The starting design is a 65-residue minibinder built from three helices, set against ribonuclease P protein subunit p14. The target is a protein component of human RNase P, the enzyme that trims precursor tRNAs. The modelled complex gives no dependable pose for this design, so none of its side chains can be assigned a partner on the target. Everything reported here, structures and outcomes alike, is computed; nothing has been measured at the bench, and whether any of these designs really binds is unknown.

Target sequence: MPAPAATYERVVYKNPSEYHYMKVCLEFQDCGVGLNAAQFKQLLISAVKDLFGEVDAALPLDILTYEEKTLSAILRICSSGLVKLWSSLTLLGSYKGKKCAFRVIQVSPFLLALSGNSRELVLD

Starting design: GASKEELLAEFLERLSKLAREYLEEDAIRRAERAAKYLTPEELEEFIRAIDKVLERRERKRASSG

Computed backbone of the complex, before any changes:
Amino acid sequence: MPAPAATYERVVYKNPSEYHYMKVCLEFQDCGVGLNAAQFKQLLISAVKDLFGEVDAALPLDILTYEEKTLSAILRICSSGLVKLWSSLTLLGSYKGKKCAFRVIQVSPFLLALSGNSRELVLD
Amino acid sequence: GASKEELLAEFLERLSKLAREYLEEDAIRRAERAAKYLTPEELEEFIRAIDKVLERRERKRASSG
Repeated sequence: MPAPAATYERVVYKNPSEYHYMKVCLEFQDCGVGLNAAQFKQLLISAVKDLFGEVDAALPLDILTYEEKTLSAILRICSSGLVKLWSSLTLLGSYKGKKCAFRVIQVSPFLLALSGNSRELVLD
Repeated sequence: GASKEELLAEFLERLSKLAREYLEEDAIRRAERAAKYLTPEELEEFIRAIDKVLERRERKRASSG
């Protein structure tokens, strides 16, 4: 049987990865909502705070890239905080009265997997 | 431990409860796709996070009388 494409077994189980990387974009129902990188990071922290409280909202989170026009980013999170961040982004339906949703495009323990996305995902 | 498929079914059931209140069908599909990349242990943690959200919303409704 061929090995699973795009993901090696260790990627699926992510041991012993220290970090995970997430490619995400934020979509608001209303046009014209802009956030700079600091505001975008504060939104991420607020989403975690709303769900898990202020202590967990201090988890180490880095925005590695950010494109303001598309509200899209590549994030780095310690692997122990991945599910807290991921669930907070997935469950967010509005922010300060404005309807929005995160689109989590890809999650990987390897940054280069995100940059070579179509091949590495092997969305195949 | 429950199999990943059993956990995925529980995950989708809980998302359906949220979706009836707010989340759209598209959000359910996005969450299902994302869950395929989680280990069983991570999926259990995600399910617990959903339960916290459901519990919090139930308390808000009870206290807004």

The first variant carries a single mutation, I50V, in helix 3 of the binder. Its predicted effect is neutral, and the starting design remains the parent. Ile50 has no reliable placement in the parent, and Val50 makes no lasting contact with the target. The change trims a little bulk from an apolar side chain and keeps its character, so a small effect is unsurprising. With no trusted starting pose, however, it says little about what position 50 needs.

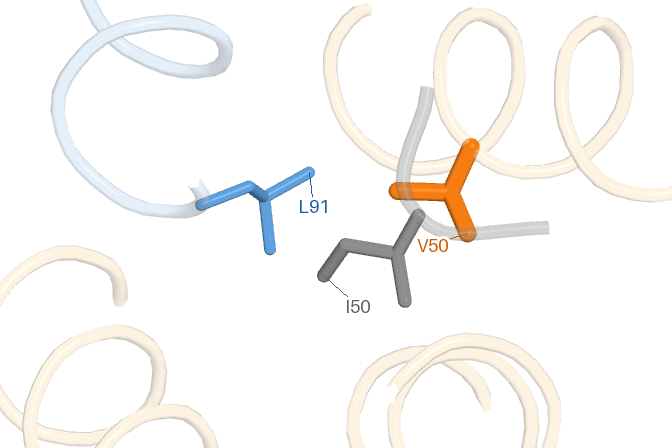
I50V near target Leu91, with the old side chain in gray, the new one in orange and the target's residue in blue. Throughout, dashed lines are the polar contacts of just the one model drawn; a bond that most other predictions lack is treated as absent in the text.

L23F places an aromatic ring in helix 2 of the binder. It is predicted to be harmless, neither gaining nor losing rank, and the parent is unchanged. Leu23 has no dependable position beforehand; Phe23 lies against Gln29 and Lys99 of the target. These are a polar and a charged residue, which probably offer a ring only modest apolar burial. That would fit a contact that appears without any predicted benefit.

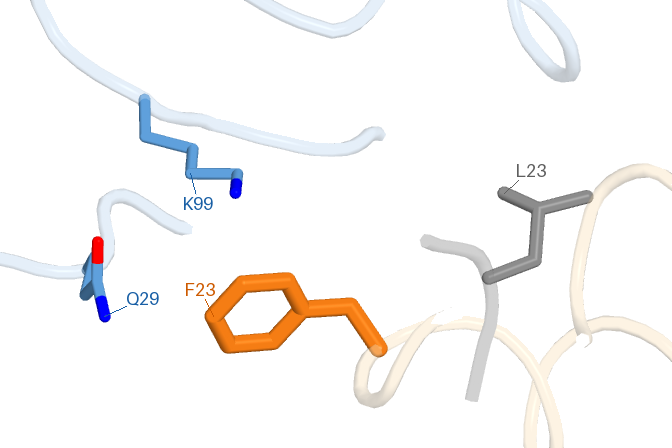
L23F beside target Gln29 and Lys99.

K17Q/L23D/T39S changes helix 1, helix 2 and a loop of the binder together. This variant ranks level with the parent, which stays in place. None of the three new side chains, Gln17, Asp23 or Ser39, holds a steady contact with the target, and the parent's contacts at these positions are unresolved. The mutations alter charge and size where the model sees no interaction, which may be why nothing moves. It is not evidence that an acidic residue suits position 23 once the binder is properly seated.

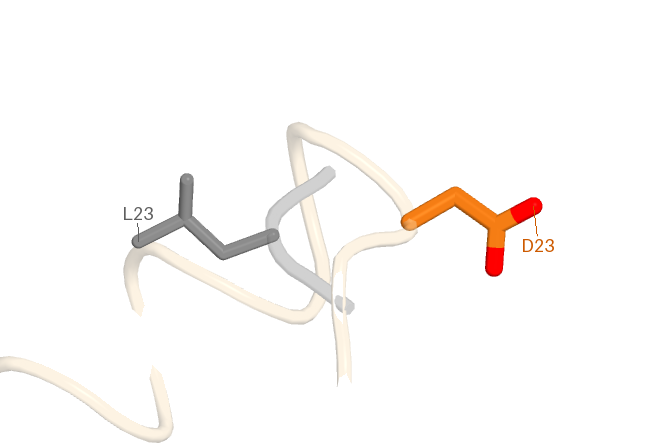
L23D, with no target residue close enough to be drawn.

L23M/E42W/F46Y alters one residue in helix 2 and two in helix 3. The variant ranks lower than the parent, a plain drop, and is set aside. Neither the old side chains nor the new ones have a trustworthy placement against the target, so the contacts cannot explain the result. Nor can the loss be pinned on the flexible Met23, the bulky Trp42 or the added hydroxyl of Tyr46.

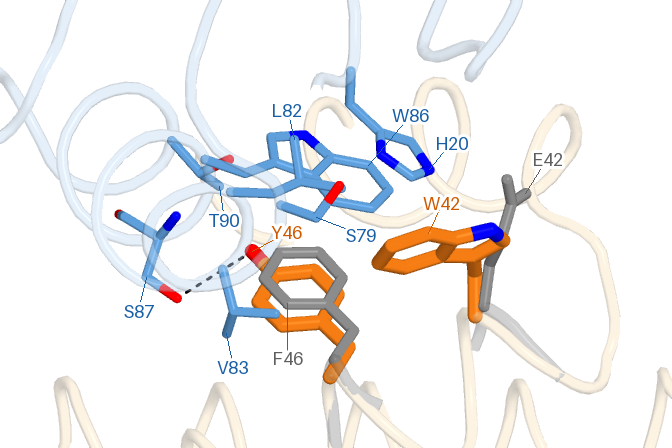
E42W and F46Y, drawn with target residues including Leu82, Val83, Trp86 and Thr90.

L15M/L23W/F46V touches all three helices. It is expected to hurt binding, again plainly, and the starting design is still the parent. Here too the pose is unresolved before and after. Phe46 loses its ring to the smaller Val while Leu23 gains a large one as Trp, but with no dependable contacts to compare, the cause stays open.

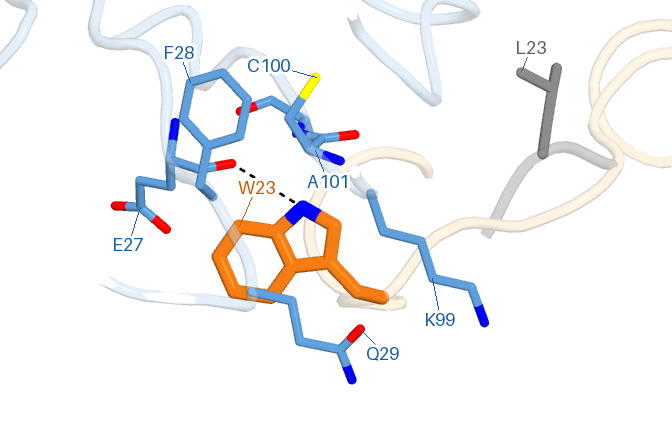
L23W beside target Glu27, Phe28, Gln29, Lys99, Cys100 and Ala101.

E21G/A27K/R30N changes a loop residue and two positions in helix 2. The predicted effect is strongly positive, and all three mutations are carried forward in a new parent. The complex now has a readable interface. The side chain of Lys27 forms an H-bond to the backbone of the target's Leu92 and rests on Thr90. Asn30 packs against Thr90, Arg103 and Val104, and its side chain H-bonds to the backbone of Phe102 and Val104. Gly21 makes no steady contact. Replacing Arg30 also removes a positive charge from the neighborhood of the target's Arg103, which plausibly helps, but the three mutations arrive together and their shares cannot be separated.

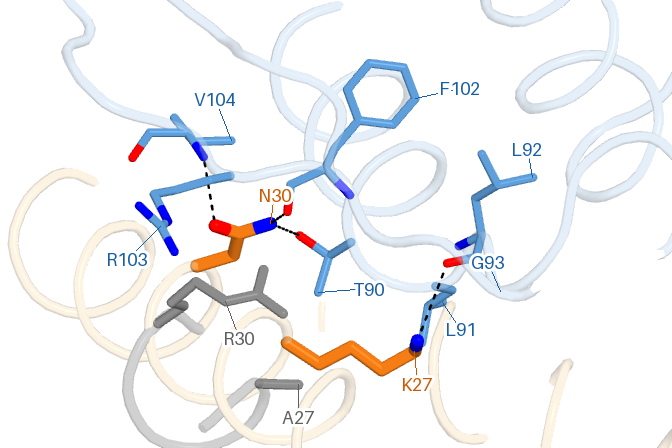
A27K and R30N beside target Thr90, Leu92, Phe102, Arg103 and Val104.

K27Q/A34E/K52R works on helices 2 and 3 of this new parent. It is predicted to be very harmful, and the parent stands. The pose shifts. Gln27 gives up the Lys27 contacts with Leu92 and Thr90, and instead H-bonds to the backbone of Phe102 and packs on Arg103. Glu34 still lies on Trp86, as Ala34 does, and adds Val107. Arg52 keeps the H-bond to the backbone of Leu51 but not the packing. Nearby, Asn30 loses Thr90 and the backbone of Phe102. A charged Glu34 against Trp86 and Val107 looks like a poor match, though any of the three mutations could be responsible.

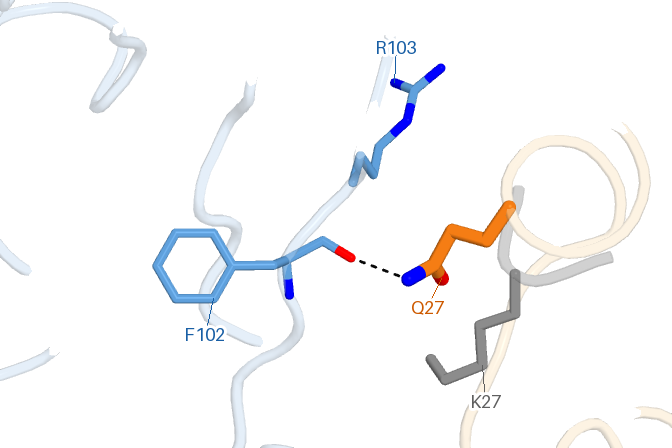
K27Q beside target Phe102 and Arg103.

L23S/Y37V/V53F changes two positions in helix 2 and one in helix 3. The variant is predicted to perform about as well as the parent, which is kept. Ser23 holds Ala101 but drops Cys100. Val37 keeps only Trp86, where Tyr37 also packs on His20, Leu82 and Val107 and H-bonds to His20. Phe53 adds Leu51 to the contact with Leu91. Tyr22 gains an H-bond to the backbone of Gln29, while Lys52 loses its H-bond to the backbone of Leu51. Gains and losses may simply offset one another.

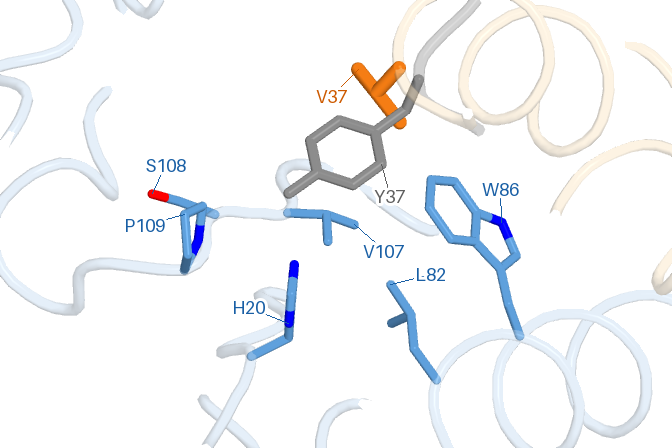
Y37V beside target His20, Leu82, Trp86 and Val107.

E45D/F46W/K52I rebuilds part of helix 3. It is predicted to diminish binding severely, and the parent is retained. Trp46 covers the same target residues as Phe46, namely Val83, Trp86, Ser87 and Thr90, and even adds an H-bond to Ser87. The neighbors fare less well: the shorter Asp45 hardly reaches Val83, and Ile52 loses both the packing on Leu51 and the H-bond to its backbone. Contacts from Asn30 to Arg103 and from Val53 to Leu91 also vanish. Those losses may outweigh the new H-bond, but the combination does not show which mutation matters most.

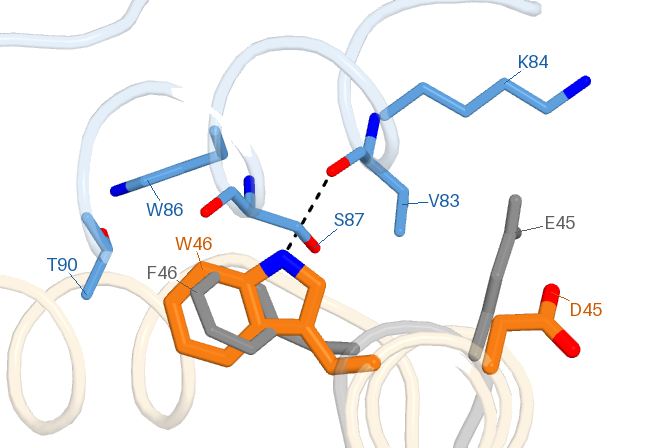
E45D and F46W beside target Val83, Trp86, Ser87 and Thr90.

L23W/F46Y/R56K again joins helix 2 to helix 3. The variant ranks lower, by a plain margin, and is not adopted. Trp23 spreads over Glu27, Phe28 and Gln29 as well as the Cys100 and Ala101 that Leu23 already touches. Tyr46 exchanges packing on Thr90 for an H-bond to it. Lys56 keeps the H-bond to the backbone of Asp50 but not the salt bridge that Arg56 makes with that residue. The missing salt bridge is one possible reason; the wider contact of Trp23 evidently does not compensate.

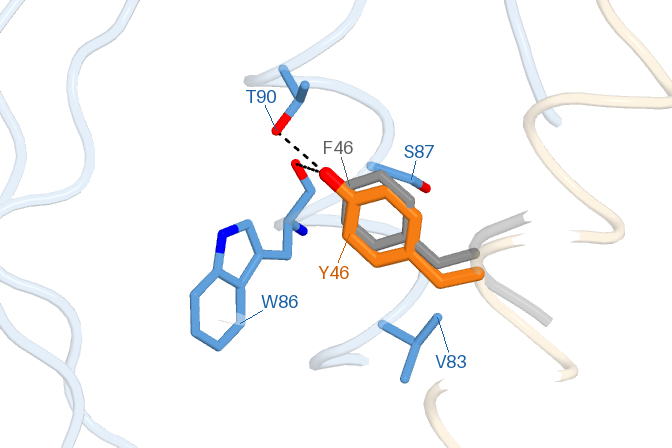
F46Y beside target Val83, Trp86, Ser87 and Thr90.

D26I is a lone mutation in helix 2. It is expected to help, with a plain gain, and Ile26 joins the new parent. Asp26 sits close to the target's Glu27, placing two negative charges near each other. Ile26 removes that clash and packs on Glu27, Ala101 and Arg103. Some other contacts shift: Lys27 now H-bonds to the backbone of Leu91, and Ile50 reaches Ser87 and Thr90, while Asn30 loses Arg103 and Phe46 loses Val83. Relief of like-charge repulsion is the simplest inference, and here no companion mutation blurs it.

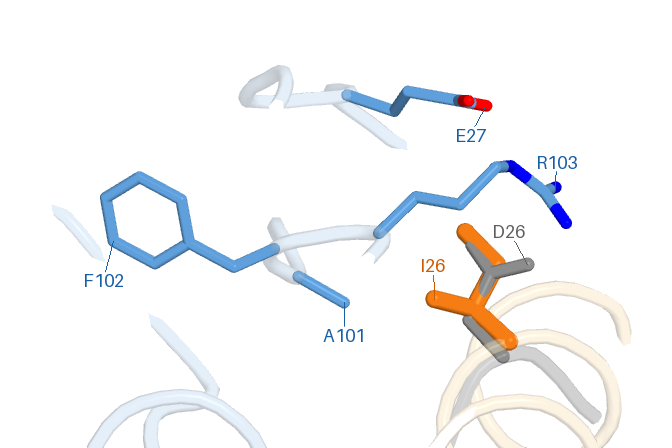
D26I beside target Glu27, Ala101 and Arg103.

K27L, also alone, swaps the charged side chain next door for an apolar one. The predicted effect is negative, to a plain degree, and Lys27 stays in the parent. Lys27 H-bonds to the backbone of Thr90, Leu91 and Leu92; Leu27 has only faint contact with Thr90 and Ala101. Leu cannot form side-chain H-bonds, which likely accounts for much of the drop. Leu23, Ala49 and Ile50 each lose a contact as well, while Arg56 gains an H-bond to the backbone of Asp50.

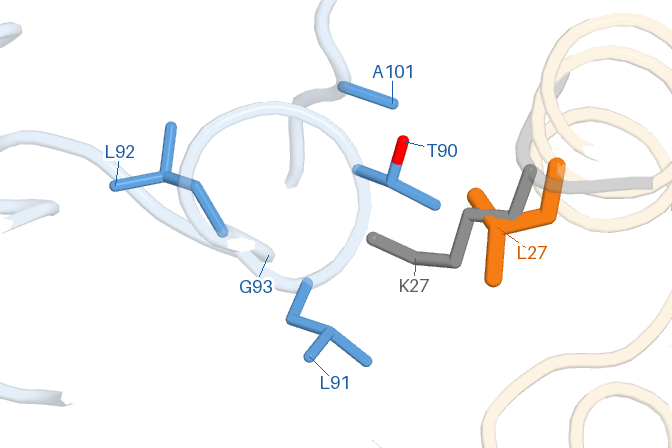
K27L beside target Thr90, Leu91, Leu92 and Ala101.

L23F/A34D/Y37V places three mutations along helix 2. The variant ranks far lower, and the parent is unchanged. The pose moves: Phe23 leaves Gln29, Lys99, Cys100 and Ala101 for Leu91, and Asp34 H-bonds to Tyr8 and Thr90 while packing on Tyr8 and Trp86. Val37 trades the wider Tyr37 contacts for Tyr8 and Trp86. Ile26 loses Glu27 and Ala101. A negative charge pressed against Trp86 may be part of the problem, but the shares of the three mutations are not resolved.

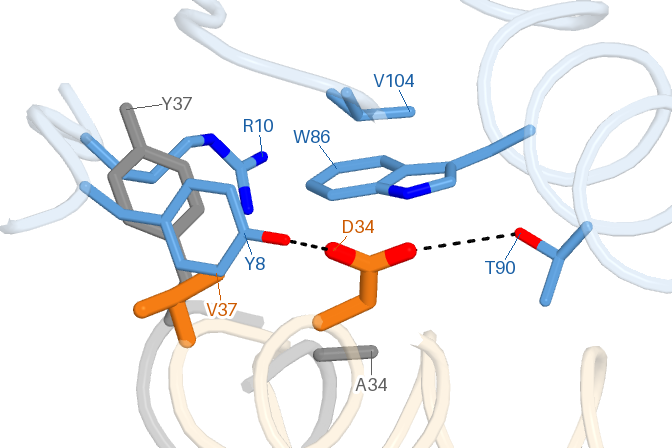
A34D and Y37V beside target Tyr8, Trp86 and Thr90.

A34G/L38F/E42D changes the end of helix 2, the following loop and the start of helix 3. It is predicted to be highly harmful, and the parent holds. In the parent, Ala34 packs on Trp86, Leu38 on Val83 and Trp86, and Glu42 on Val83. In the variant no dependable pose survives, so there are no new contacts to weigh. Gly is more flexible than Ala and could weaken the helix, but Phe38 and Asp42 are equally open suspects.

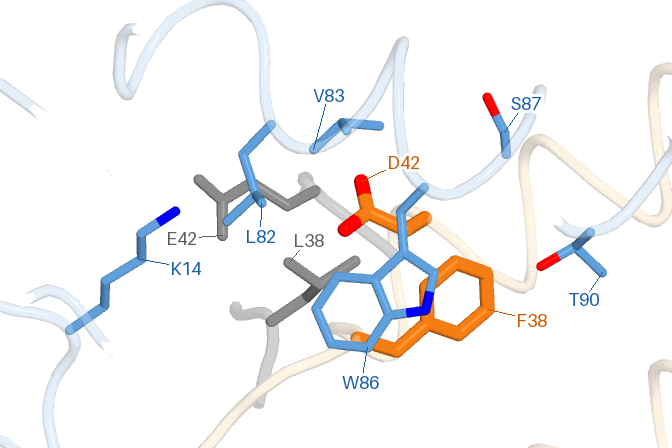
L38F and E42D beside target Leu82, Val83 and Trp86.

G1S/Y37I/R61A combines a residue at the start of the chain, one in helix 2 and one in helix 3. The variant ranks higher, by a plain margin, and all three mutations pass into the new parent. Positions 1 and 61 make no steady contact before or after. Ile37 keeps Trp86 but surrenders the H-bond to His20 and the packing on His20, Leu82 and Val107, while Tyr22 gains an H-bond to Arg103. On balance the contacts do not explain the improvement, and no single mutation can be credited with it.

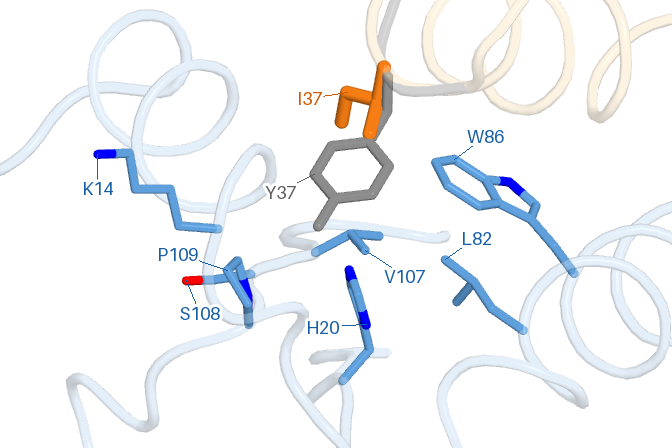
Y37I beside target His20, Leu82, Trp86 and Val107.

L23T/I26K/F46T replaces three apolar side chains with polar or charged ones. It is predicted to weaken binding greatly, and the parent is kept. Leu23 packs on Gln29, Lys99, Cys100 and Ala101, Ile26 on Glu27, Ala101 and Arg103, and Phe46 on Trp86, Ser87 and Thr90. None of the replacements has a reliable placement. Losing so much apolar surface at once is a likely cause, though the three positions are not tested separately.

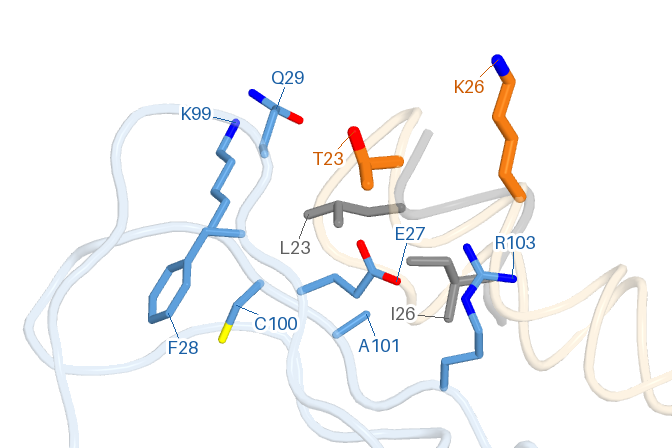
L23T and I26K beside target Glu27, Gln29, Lys99, Cys100, Ala101 and Arg103.

R33E/E45M/A49V reverses a charge in helix 2 and makes two positions in helix 3 more apolar. The variant is predicted to be harmful, to a plain extent, and the parent remains as it is. Arg33 packs on Trp86 and Ile105 and H-bonds to the backbone of Ile105; Glu33 retains only Trp86. Met45 still touches Val83, and Val49 swaps Leu51 for Ser87 while holding Phe52. Lys27 loses its H-bonds to the backbone of Thr90 and Leu91, and Tyr22 its H-bond to Arg103. Fewer H-bonds offer a reasonable but unproven explanation, despite a few new apolar contacts elsewhere.

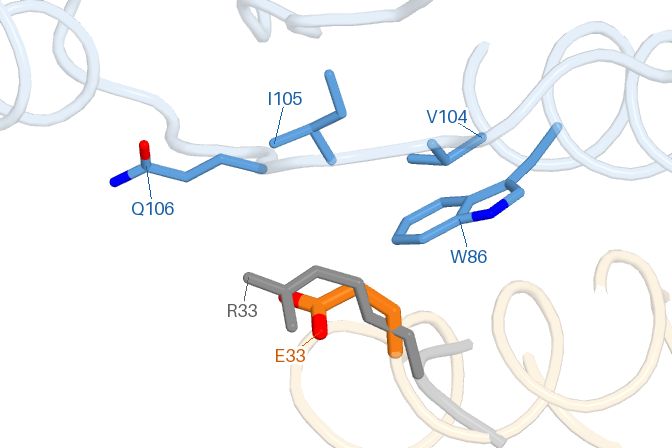
R33E beside target Trp86 and Ile105.

The best design overall is therefore the parent that carries G1S, E21G, D26I, A27K, R30N, Y37I and R61A. It ranks far higher than the starting design, and its interface is predicted with confidence.

Best design: SASKEELLAEFLERLSKLARGYLEEIKIRNAERAAKILTPEELEEFIRAIDKVLERRERKAASSG

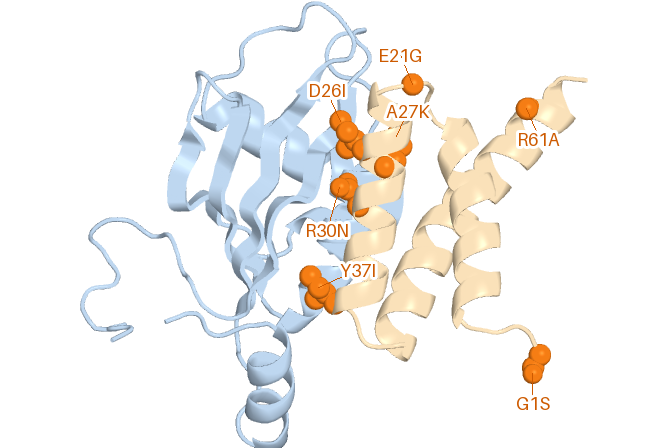
The whole predicted complex, with the target in pale blue, the binder in pale orange and the side chains that differ from the starting design as orange spheres.

Taken together, the predictions favor a binder whose helix 2 lies between the target's Trp86–Leu92 stretch and its strand around Ala101–Ile105, with helix 3 covering Val83, Trp86, Ser87, Thr90 and Leu91. Position 26 needs an apolar side chain: Ile is favored over Asp in a direct comparison, and an acidic residue beside the target's Glu27 is best avoided. Position 27 needs Lys, whose side chain can H-bond to the exposed backbone of Thr90, Leu91 and Leu92; Leu alone ranks lower there. Asn30 makes a similar polar link to the backbone of Phe102 and Val104, although its own contribution is never isolated.

Other preferences are less certain because they rest on combined mutations. Position 34, against Trp86, appears to favor the small Ala: variants with Glu, Asp or Gly all rank far lower, each with companions. Phe46 is also worth keeping, since no variant that replaces it does better. Arg33 suits the backbone of Ile105, and its change to Glu accompanies a loss. Leu23 tolerates some substitutions in some settings, but none improves on it. Position 37 accepts Ile in the best design, yet the benefit of that mutation by itself is unknown. The broad lesson is to match apolar side chains to the target's apolar patches, offer polar side chains to its open backbone, and avoid placing like charges together. A larger side chain or an extra contact is not, by itself, a predicted improvement.